Q: What are the target and the starting binder?

A: The target is a pilus assembly protein from Qipengyuania, possibly a single domain of it: MISRIAKRLASETRGNATLELAFATPILLTMALASVDATMGFMHRMKMQQYAQVGADYVFAKMESVPLDPVIKAEMVLATGLPANKITVTSWIECDSSKANQTLGICNKPTAVVTKFVKIEVKDTYTPILNIPGYANYVKSFDYTGHVTVQTQ

The starting design is an 85-residue minibinder: MSRRELEDKKANKEALLKRNQRAKKDVKKVMKRLKENMKKSPDSPERRREKKAILKELKQEIKELEQIMKQLRKQIKELEAMIAA

Backbone model:
Amino acid sequence: MISRIAKRLASETRGNATLELAFATPILLTMALASVDATMGFMHRMKMQQYAQVGADYVFAKMESVPLDPVIKAEMVLATGLPANKITVTSWIECDSSKANQTLGICNKPTAVVTKFVKIEVKDTYTPILNIPGYANYVKSFDYTGHVTVQTQ
Amino acid sequence: MSRRELEDKKANKEALLKRNQRAKKDVKKVMKRLKENMKKSPDSPERRREKKAILKELKQEIKELEQIMKQLRKQIKELEAMIAA
């Protein structure tokens, strides 16, 4: 295929090597920038996870009380400075290992075994360095979400 | 169910009642901190609206905690009746 032709061109004098290097340089630069974007995207996802961990750390610090979803969200906004719309806190209880048979977050049966869970999600988009419309939209479509689920009871 | 098992469950409900009382106190602390943050921080109108919405949610949570504590007291009375029988 093309590899034999390229080898023959590469075996010729410095003039051919200079032309091949000049032709290859934009391709190598683009690949290097794409590698930086991949790294920065991964770091962005990890940062979202670190933000979710701030919320989990608050829940762990408050295990002696009942952490409430708006309280956790408020504490995360205060501690991280994140906009509230990037933070989702949901909680639920299970009564005898089922979400059923409860009223106002209290099991109807007073003898039921109660477990409580809190899920914290932090989501934000990543804007790539390579601003090529098809490529940039593809990178923005990835899931950049940090998740933590904590059992509080 | 044995008397001992019922008394253990009652003690657990009483502990949960105390946890909800502490949670209510913590909500009031966070509300105070959020109000102070809103006074000190220059926020965009959108960020300020978000913080006001959180503050409204915290006020509603206090009301819900009071309802939860009311139901817990009811369940403690039910367990006391079971123990007495």
């Amino acid at each position: 295929m093309i590899s034999r032709i390229a080898k023959r061109l590469a075996s010729e004098t410095r003039g051919n090597a200079t032309l091949e290097l000049a032709f290859a340089t934009p391709i190598l630069l683009t690949m290097a920038l794409a590698s930086v974007d991949a790294t920065m995207g991964f770091m962005h996802r990890m940062k979202m996870q670190q933000y979710a961990q701030v919320g989990a750390d608050y829940v762990f610090a408050k295990m002696e009380s009942v952490p409430l979803d708006p309280v956790i969200k408020a504490e995360m906004v205060l501690a991280t400075g994140l906009p509230a719309n990037k933070i989702t806190v949901t909680s639920w209880i299970e009564c005898d290992s089922s979400k059923a048979n409860q009223t106002l977050g209290i099991c109807n049966k007073p003898t039921a075994v109660v477990t409580k869970f809190v899920k914290i999600e932090v989501k934000d988009t990543y804007t790539p360095i390579l601003n090529i419309p098809g490529y940039a939209n593809y990178v923005k479509s990835f899931d950049y979400t940090g998740h933590v689920t904590v059992q509080t009871q | 169910m044995s008397r001992r098992e019922l008394e253990d469950k009652k003690a657990n409900k009483e502990a949960l009642l105390k946890r909800n009382q502490r949670a209510k106190k913590d909500v009031k602390k966070v509300m105070k901190r959020l109000k102070e943050n809103m006074k000190k921080s220059p926020d965009s109108p959108e960020r300020r609206r978000e913080k006001k919405a959180i503050l409204k949610e915290l006020k509603q949570e206090i009301k819900e905690l009071e309802q939860i504590m009311k139901q817990l007291r009811k369940q403690i009375k039910e367990l006391e009746a079971m123990i007495a029988a």

Q: Where do they meet?

A: Two binder helices lie across a largely nonpolar helical patch of the target, including P70, V71, A74 and L78. They also reach the target's loops around V66, P83 and P110. All structures and binding changes here come from computer prediction, not from laboratory measurement.

Q: What does R19->K do? This arginine in the binder's first helix hydrogen-bonds to the backbone of target M63 and rests against V66.

A: Predicted affinity is essentially unchanged. Lysine keeps the positive charge but trades both contacts for one with target E64, so neither seems essential. The starting sequence remains the working design.

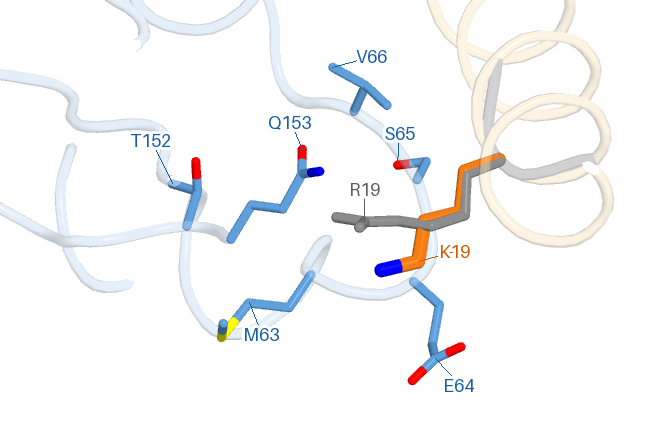
R19->K near target M63, E64 and V66, with the old side chain gray, the new one orange and target residues blue. Each close-up shows one of several predicted models, with close polar atoms joined by dashes; some don't hold up in repeat predictions, and the text doesn't count them.

Q: And K9->D + E50->R? Binder K9 touches target T111 and hydrogen-bonds to its backbone, while binder E50, in the second helix, does the same with A84.

A: The pair is expected to reduce affinity sharply and is dropped. The variant has no reliable predicted placement on the target, so its contacts cannot be read. Either charge reversal, or both, could be responsible.

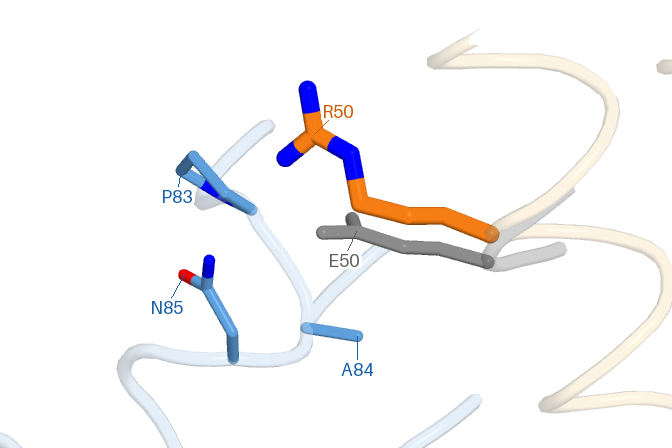
E50->R near target P83, A84 and N85, with the variant overlaid on the earlier design's pose.

Q: Binder K10, in the first helix, has no consistent contact with the target. What about K10->L?

A: It scores level with the working design in the model and is not kept. Leucine finds no partner either. Binder M1 and K9 let go of target T111 while binder L34 meets L78, which suggests the T111 contacts are replaceable.

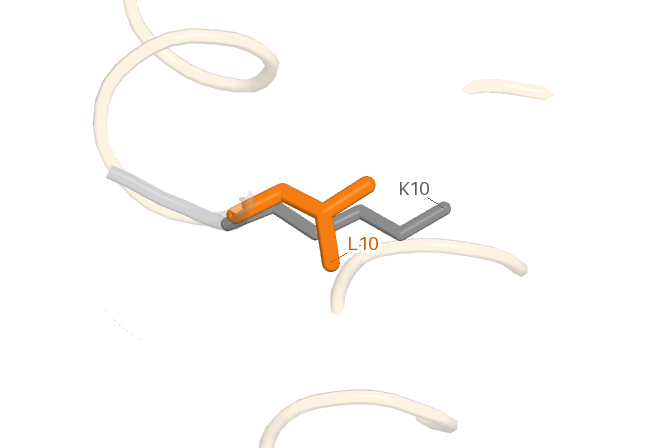
K10->L, with the old binder overlaid on the new pose and no target residue close enough to draw.

Q: How does K9->E + Q75->N fare? K9 sits on target T111, and binder Q75, in the second helix, touches P110 and hydrogen-bonds to the backbone of C107.

A: This variant is predicted to destabilize the complex and is set aside. Neither new residue holds a contact, and binder M1 and K13 also leave that target loop. Asparagine may be too short to reach C107, but its effect cannot be separated from the charge reversal at position 9.

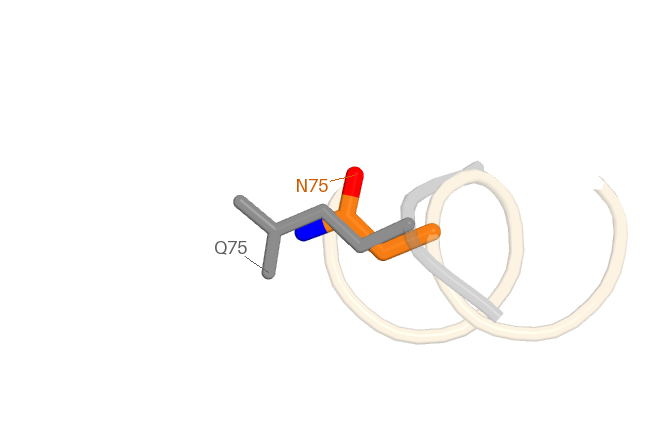
Q75->N, with the old binder overlaid on the new pose and no target residue within drawing range.

Q: Binder V27, in the first helix, lies against target V71. What happens with V27->T?

A: It is expected to enhance affinity, and it becomes the working design. Threonine has valine's branched shape, with a hydroxyl replacing a methyl, and still meets V71. Elsewhere, binder R22 gains target S65 and binder I68 loses I106. These contacts do not clearly explain the gain.

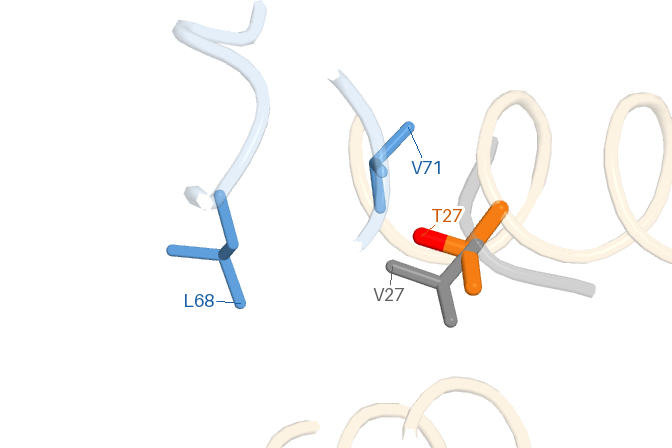
V27->T beside target L68 and V71.

Q: What about E61->G? This glutamate in the binder's second helix leans on target L68 and P70.

A: By the model, the variant is more likely to bind, so G61 joins T27 in the working design. Glycine only grazes L68, and binder I68 regains target I106. Glycine usually costs helix stability, but removing a sizeable charged group from a nonpolar surface may let the helix settle more comfortably.

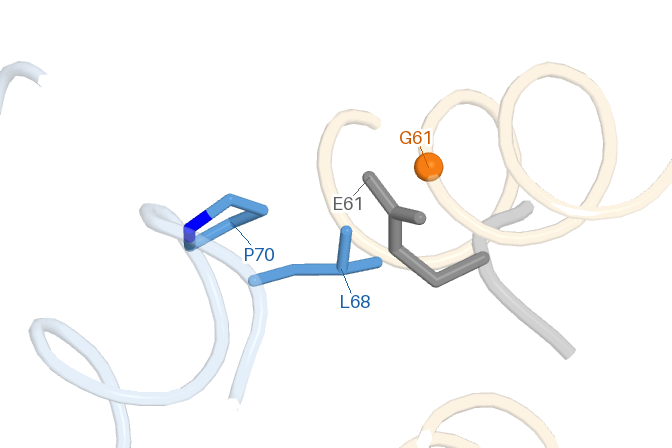
E61->G next to target L68 and P70.

Q: And I54->M + L65->E, both in the second helix? Binder I54 touches target A74, and binder L65 touches L68.

A: Predicted affinity hardly moves, and neither substitution is retained. The longer methionine reaches target V77 and A84 as well as A74, while glutamate still meets L68. Wider nonpolar contact might be offset by placing a charge beside a leucine, or both substitutions may be neutral.

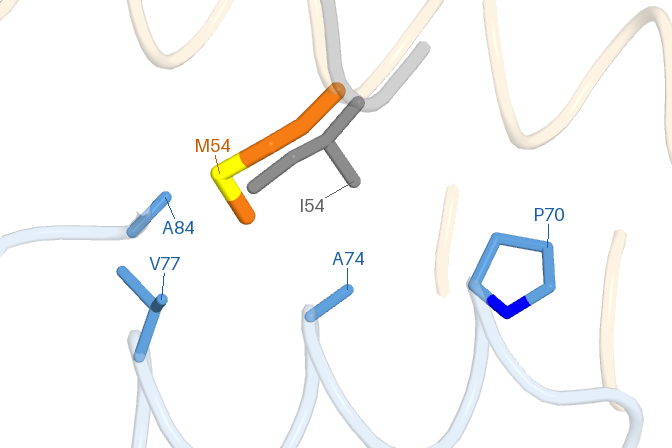
I54->M among target P70, A74, V77 and A84.

Q: Binder G61 has only that glancing contact with target L68. What does G61->R do?

A: It scores far below the working design in the prediction, so glycine stays. Arginine lies against target P70, binder I68 picks up L104, and binder L79 loses P110. Since glycine outperforms both glutamate and arginine, this spot probably dislikes a long charged side chain of either sign.

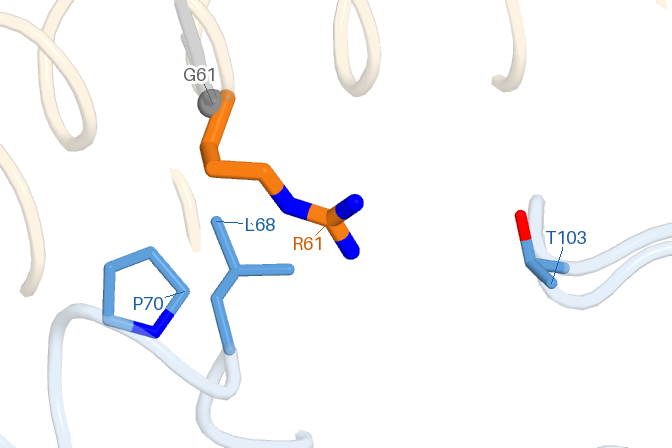
G61->R near target L68, P70 and T103.

Q: What about E46->I, at a second-helix position with no lasting target contact?

A: The model sees no real difference, and E46 stays. Isoleucine does not engage the target either, so the added nonpolar surface appears to go unused.

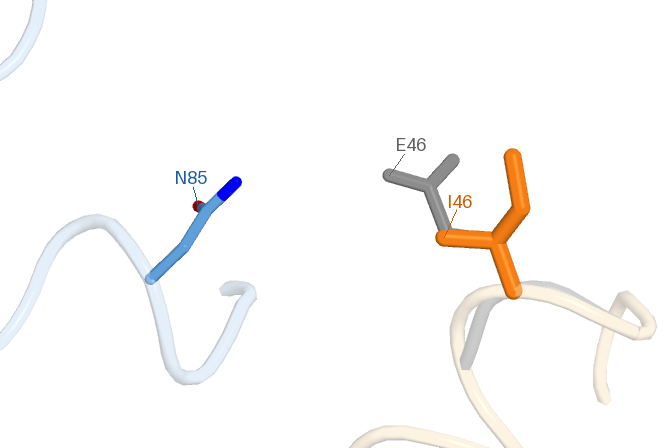
E46->I with target N85 nearby.

Q: How about E50->M + Q75->Y? Binder E50 touches target P83 and A84, with a hydrogen bond to the A84 backbone. Binder Q75 still meets P110 and the C107 backbone.

A: Together they are predicted to stabilize the complex, and both enter the working design. Methionine gives up the hydrogen bond but lies along target P83, A84 and N85. Tyrosine spreads over target I106, N108, K109 and P110, hydrogen-bonding to the backbones of C107 and N108. Binder K13 also gains a hydrogen bond to the A112 backbone.

Methionine plausibly suits the proline and alanine, while tyrosine offers the loop both a broad ring and a polar tip. Neither can be credited alone.

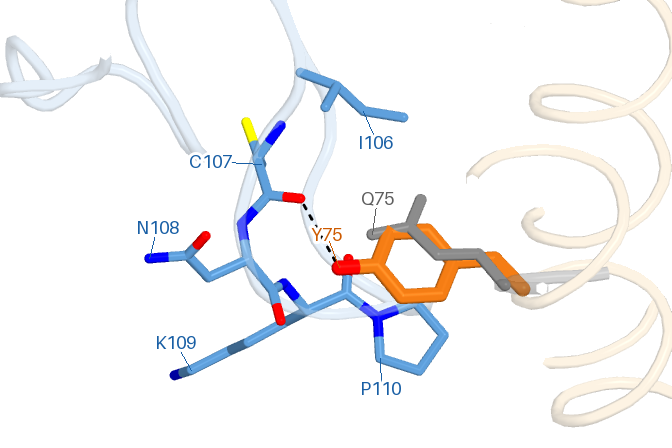
Q75->Y against the target loop from I106 to P110.

Q: Binder R47, in the second helix, hydrogen-bonds to the backbone of target G81 and touches P83. What follows from R47->N?

A: Expected affinity is about the same, and the working design keeps arginine. The shorter asparagine loses the hydrogen bond and just brushes P83, suggesting these contacts contribute little.

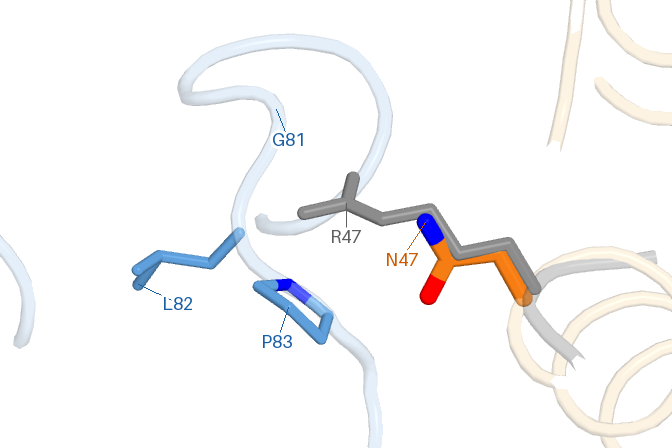
R47->N near target G81, L82 and P83.

Q: And R19->Y? Binder R19 now runs along target E64, S65 and V66.

A: That makes binding much less likely, by the model, and is discarded. Tyrosine keeps only E64, while binder L16, A23 and I68 lose target Q153, V66 and L104, respectively. Lysine also touched only E64, without a penalty, so the likelier cause is the rigid ring or the loss of positive charge near that glutamate.

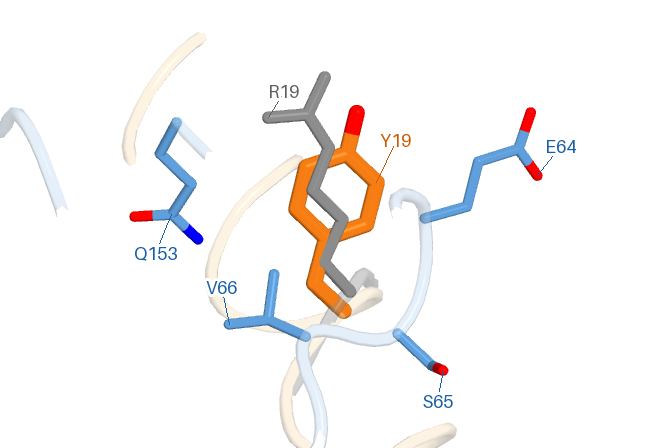
R19->Y beside target E64, S65, V66 and Q153.

Q: Binder K13, in the first helix, hydrogen-bonds to the backbone of target A112. What does K13->R do?

A: It is expected to reduce affinity, so lysine stays. Arginine loses that bond and only skims target I106 and P110. Binder A23 and Q67 also lose target V66 and L104. The charge is the same, so arginine's larger, flat end group may fit this loop less well than lysine's compact amine.

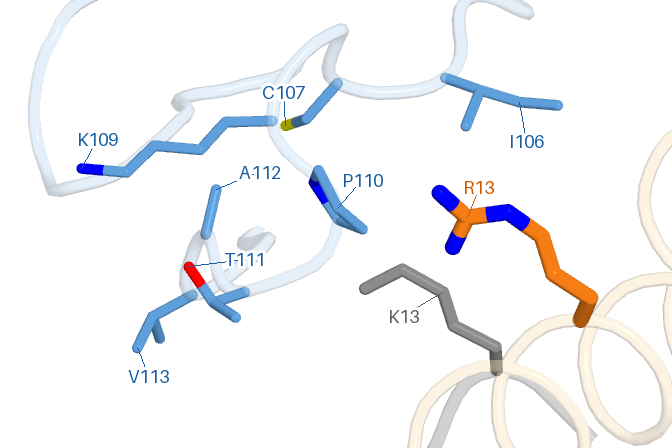
K13->R by target I106, P110, T111 and A112.

Q: What about M50->N + I54->D? Binder M50 covers target P83, A84 and N85, and binder I54 meets K73, A74 and A84.

A: The prediction is a strongly destabilized complex, and the pair is not adopted. Asparagine makes no stable contact, aspartate scarcely reaches K73 and A84, and binder R47 loses P83. Short polar side chains probably leave this largely nonpolar patch uncovered, though the share of each substitution is unknown.

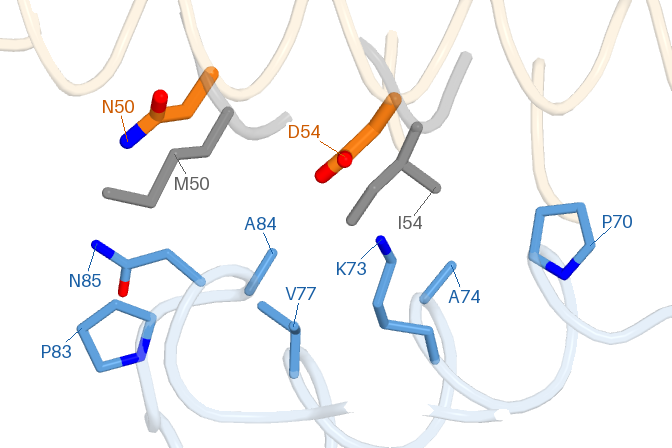
M50->N + I54->D facing target K73, A74, P83, A84 and N85.

Q: Binder A23, in the first helix, sits against target V66. How does A23->E compare?

A: It scores on a par with the working design in the model, and alanine is kept. Glutamate touches target V66 and P67 and hydrogen-bonds to S65 and the L68 backbone. Those bonds may only repay the cost of pulling a charged group away from water.

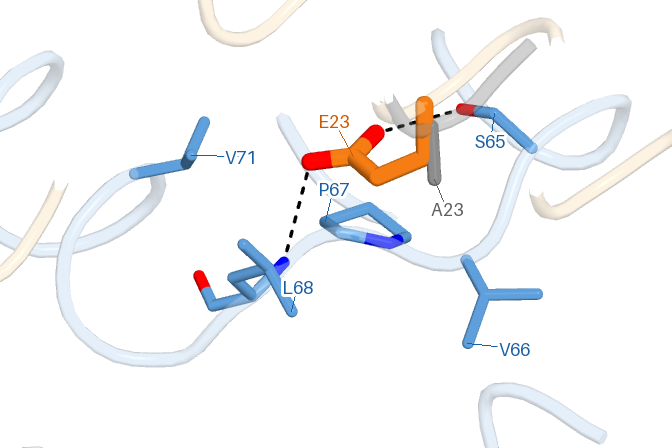
A23->E beside the target loop from S65 to L68.

Q: And K13->R + E57->L? K13 bonds to the target's A112 backbone, and binder E57, in the second helix, touches P70.

A: A large drop in affinity is predicted, so the working design stands. Arginine has no persistent contact, leucine still meets P70, and binder V30, I54 and Q67 lose target E75, K73 and L104, respectively. The drop exceeds that for K13->R alone, suggesting that E57->L adds a cost in this combination.

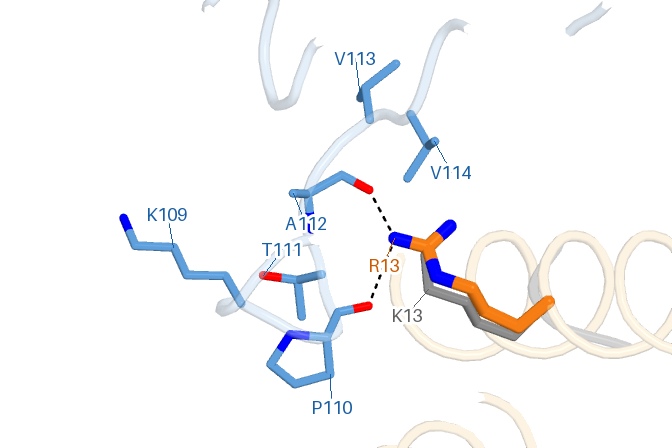
K13->R near the target stretch from K109 to V114.

Q: Which design comes out best overall?

A: The one carrying V27->T + E50->M + E61->G + Q75->Y, which scores far above the start in the model and has a confidently predicted interface: MSRRELEDKKANKEALLKRNQRAKKDTKKVMKRLKENMKKSPDSPERRRMKKAILKELKQGIKELEQIMKQLRKYIKELEAMIAA

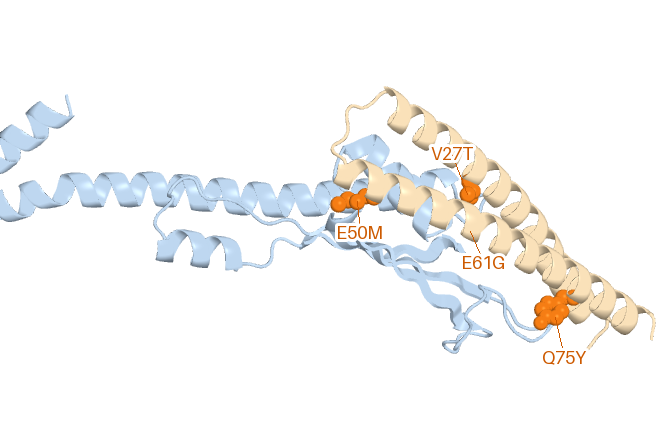
The whole final complex, with the target pale blue, the binder pale orange and side chains that differ from the start as orange spheres.

Q: What does this target want from a binder?

A: The predictions favor nonpolar side chains at binder positions 50 and 54, covering target A74, P83 and A84. They favor tyrosine at 75 against the I106 to P110 loop, although its gain is seen only together with M50. Opposite target L68 and P70, binder position 61 does best as glycine, and threonine beats valine at 27, beside target V71.

On the first helix, they favor lysine at 13 for the target's A112 backbone and a flexible, positive residue at 19 near E64. Binder D26 and R33 form salt bridges with target K62 and E75, and binder L58 rests on P70 and V71, but no variant tests their importance.

The predictions argue against arginine at 13 or 61, tyrosine at 19, and short polar residues at 50 and 54 together. Acidic residues at 9 are suspect, though they appear only in pairs. Nonpolar residues away from the interface, as at 10 and 46, bring no predicted gain, and extra hydrogen bonds, as at 23, do not guarantee one.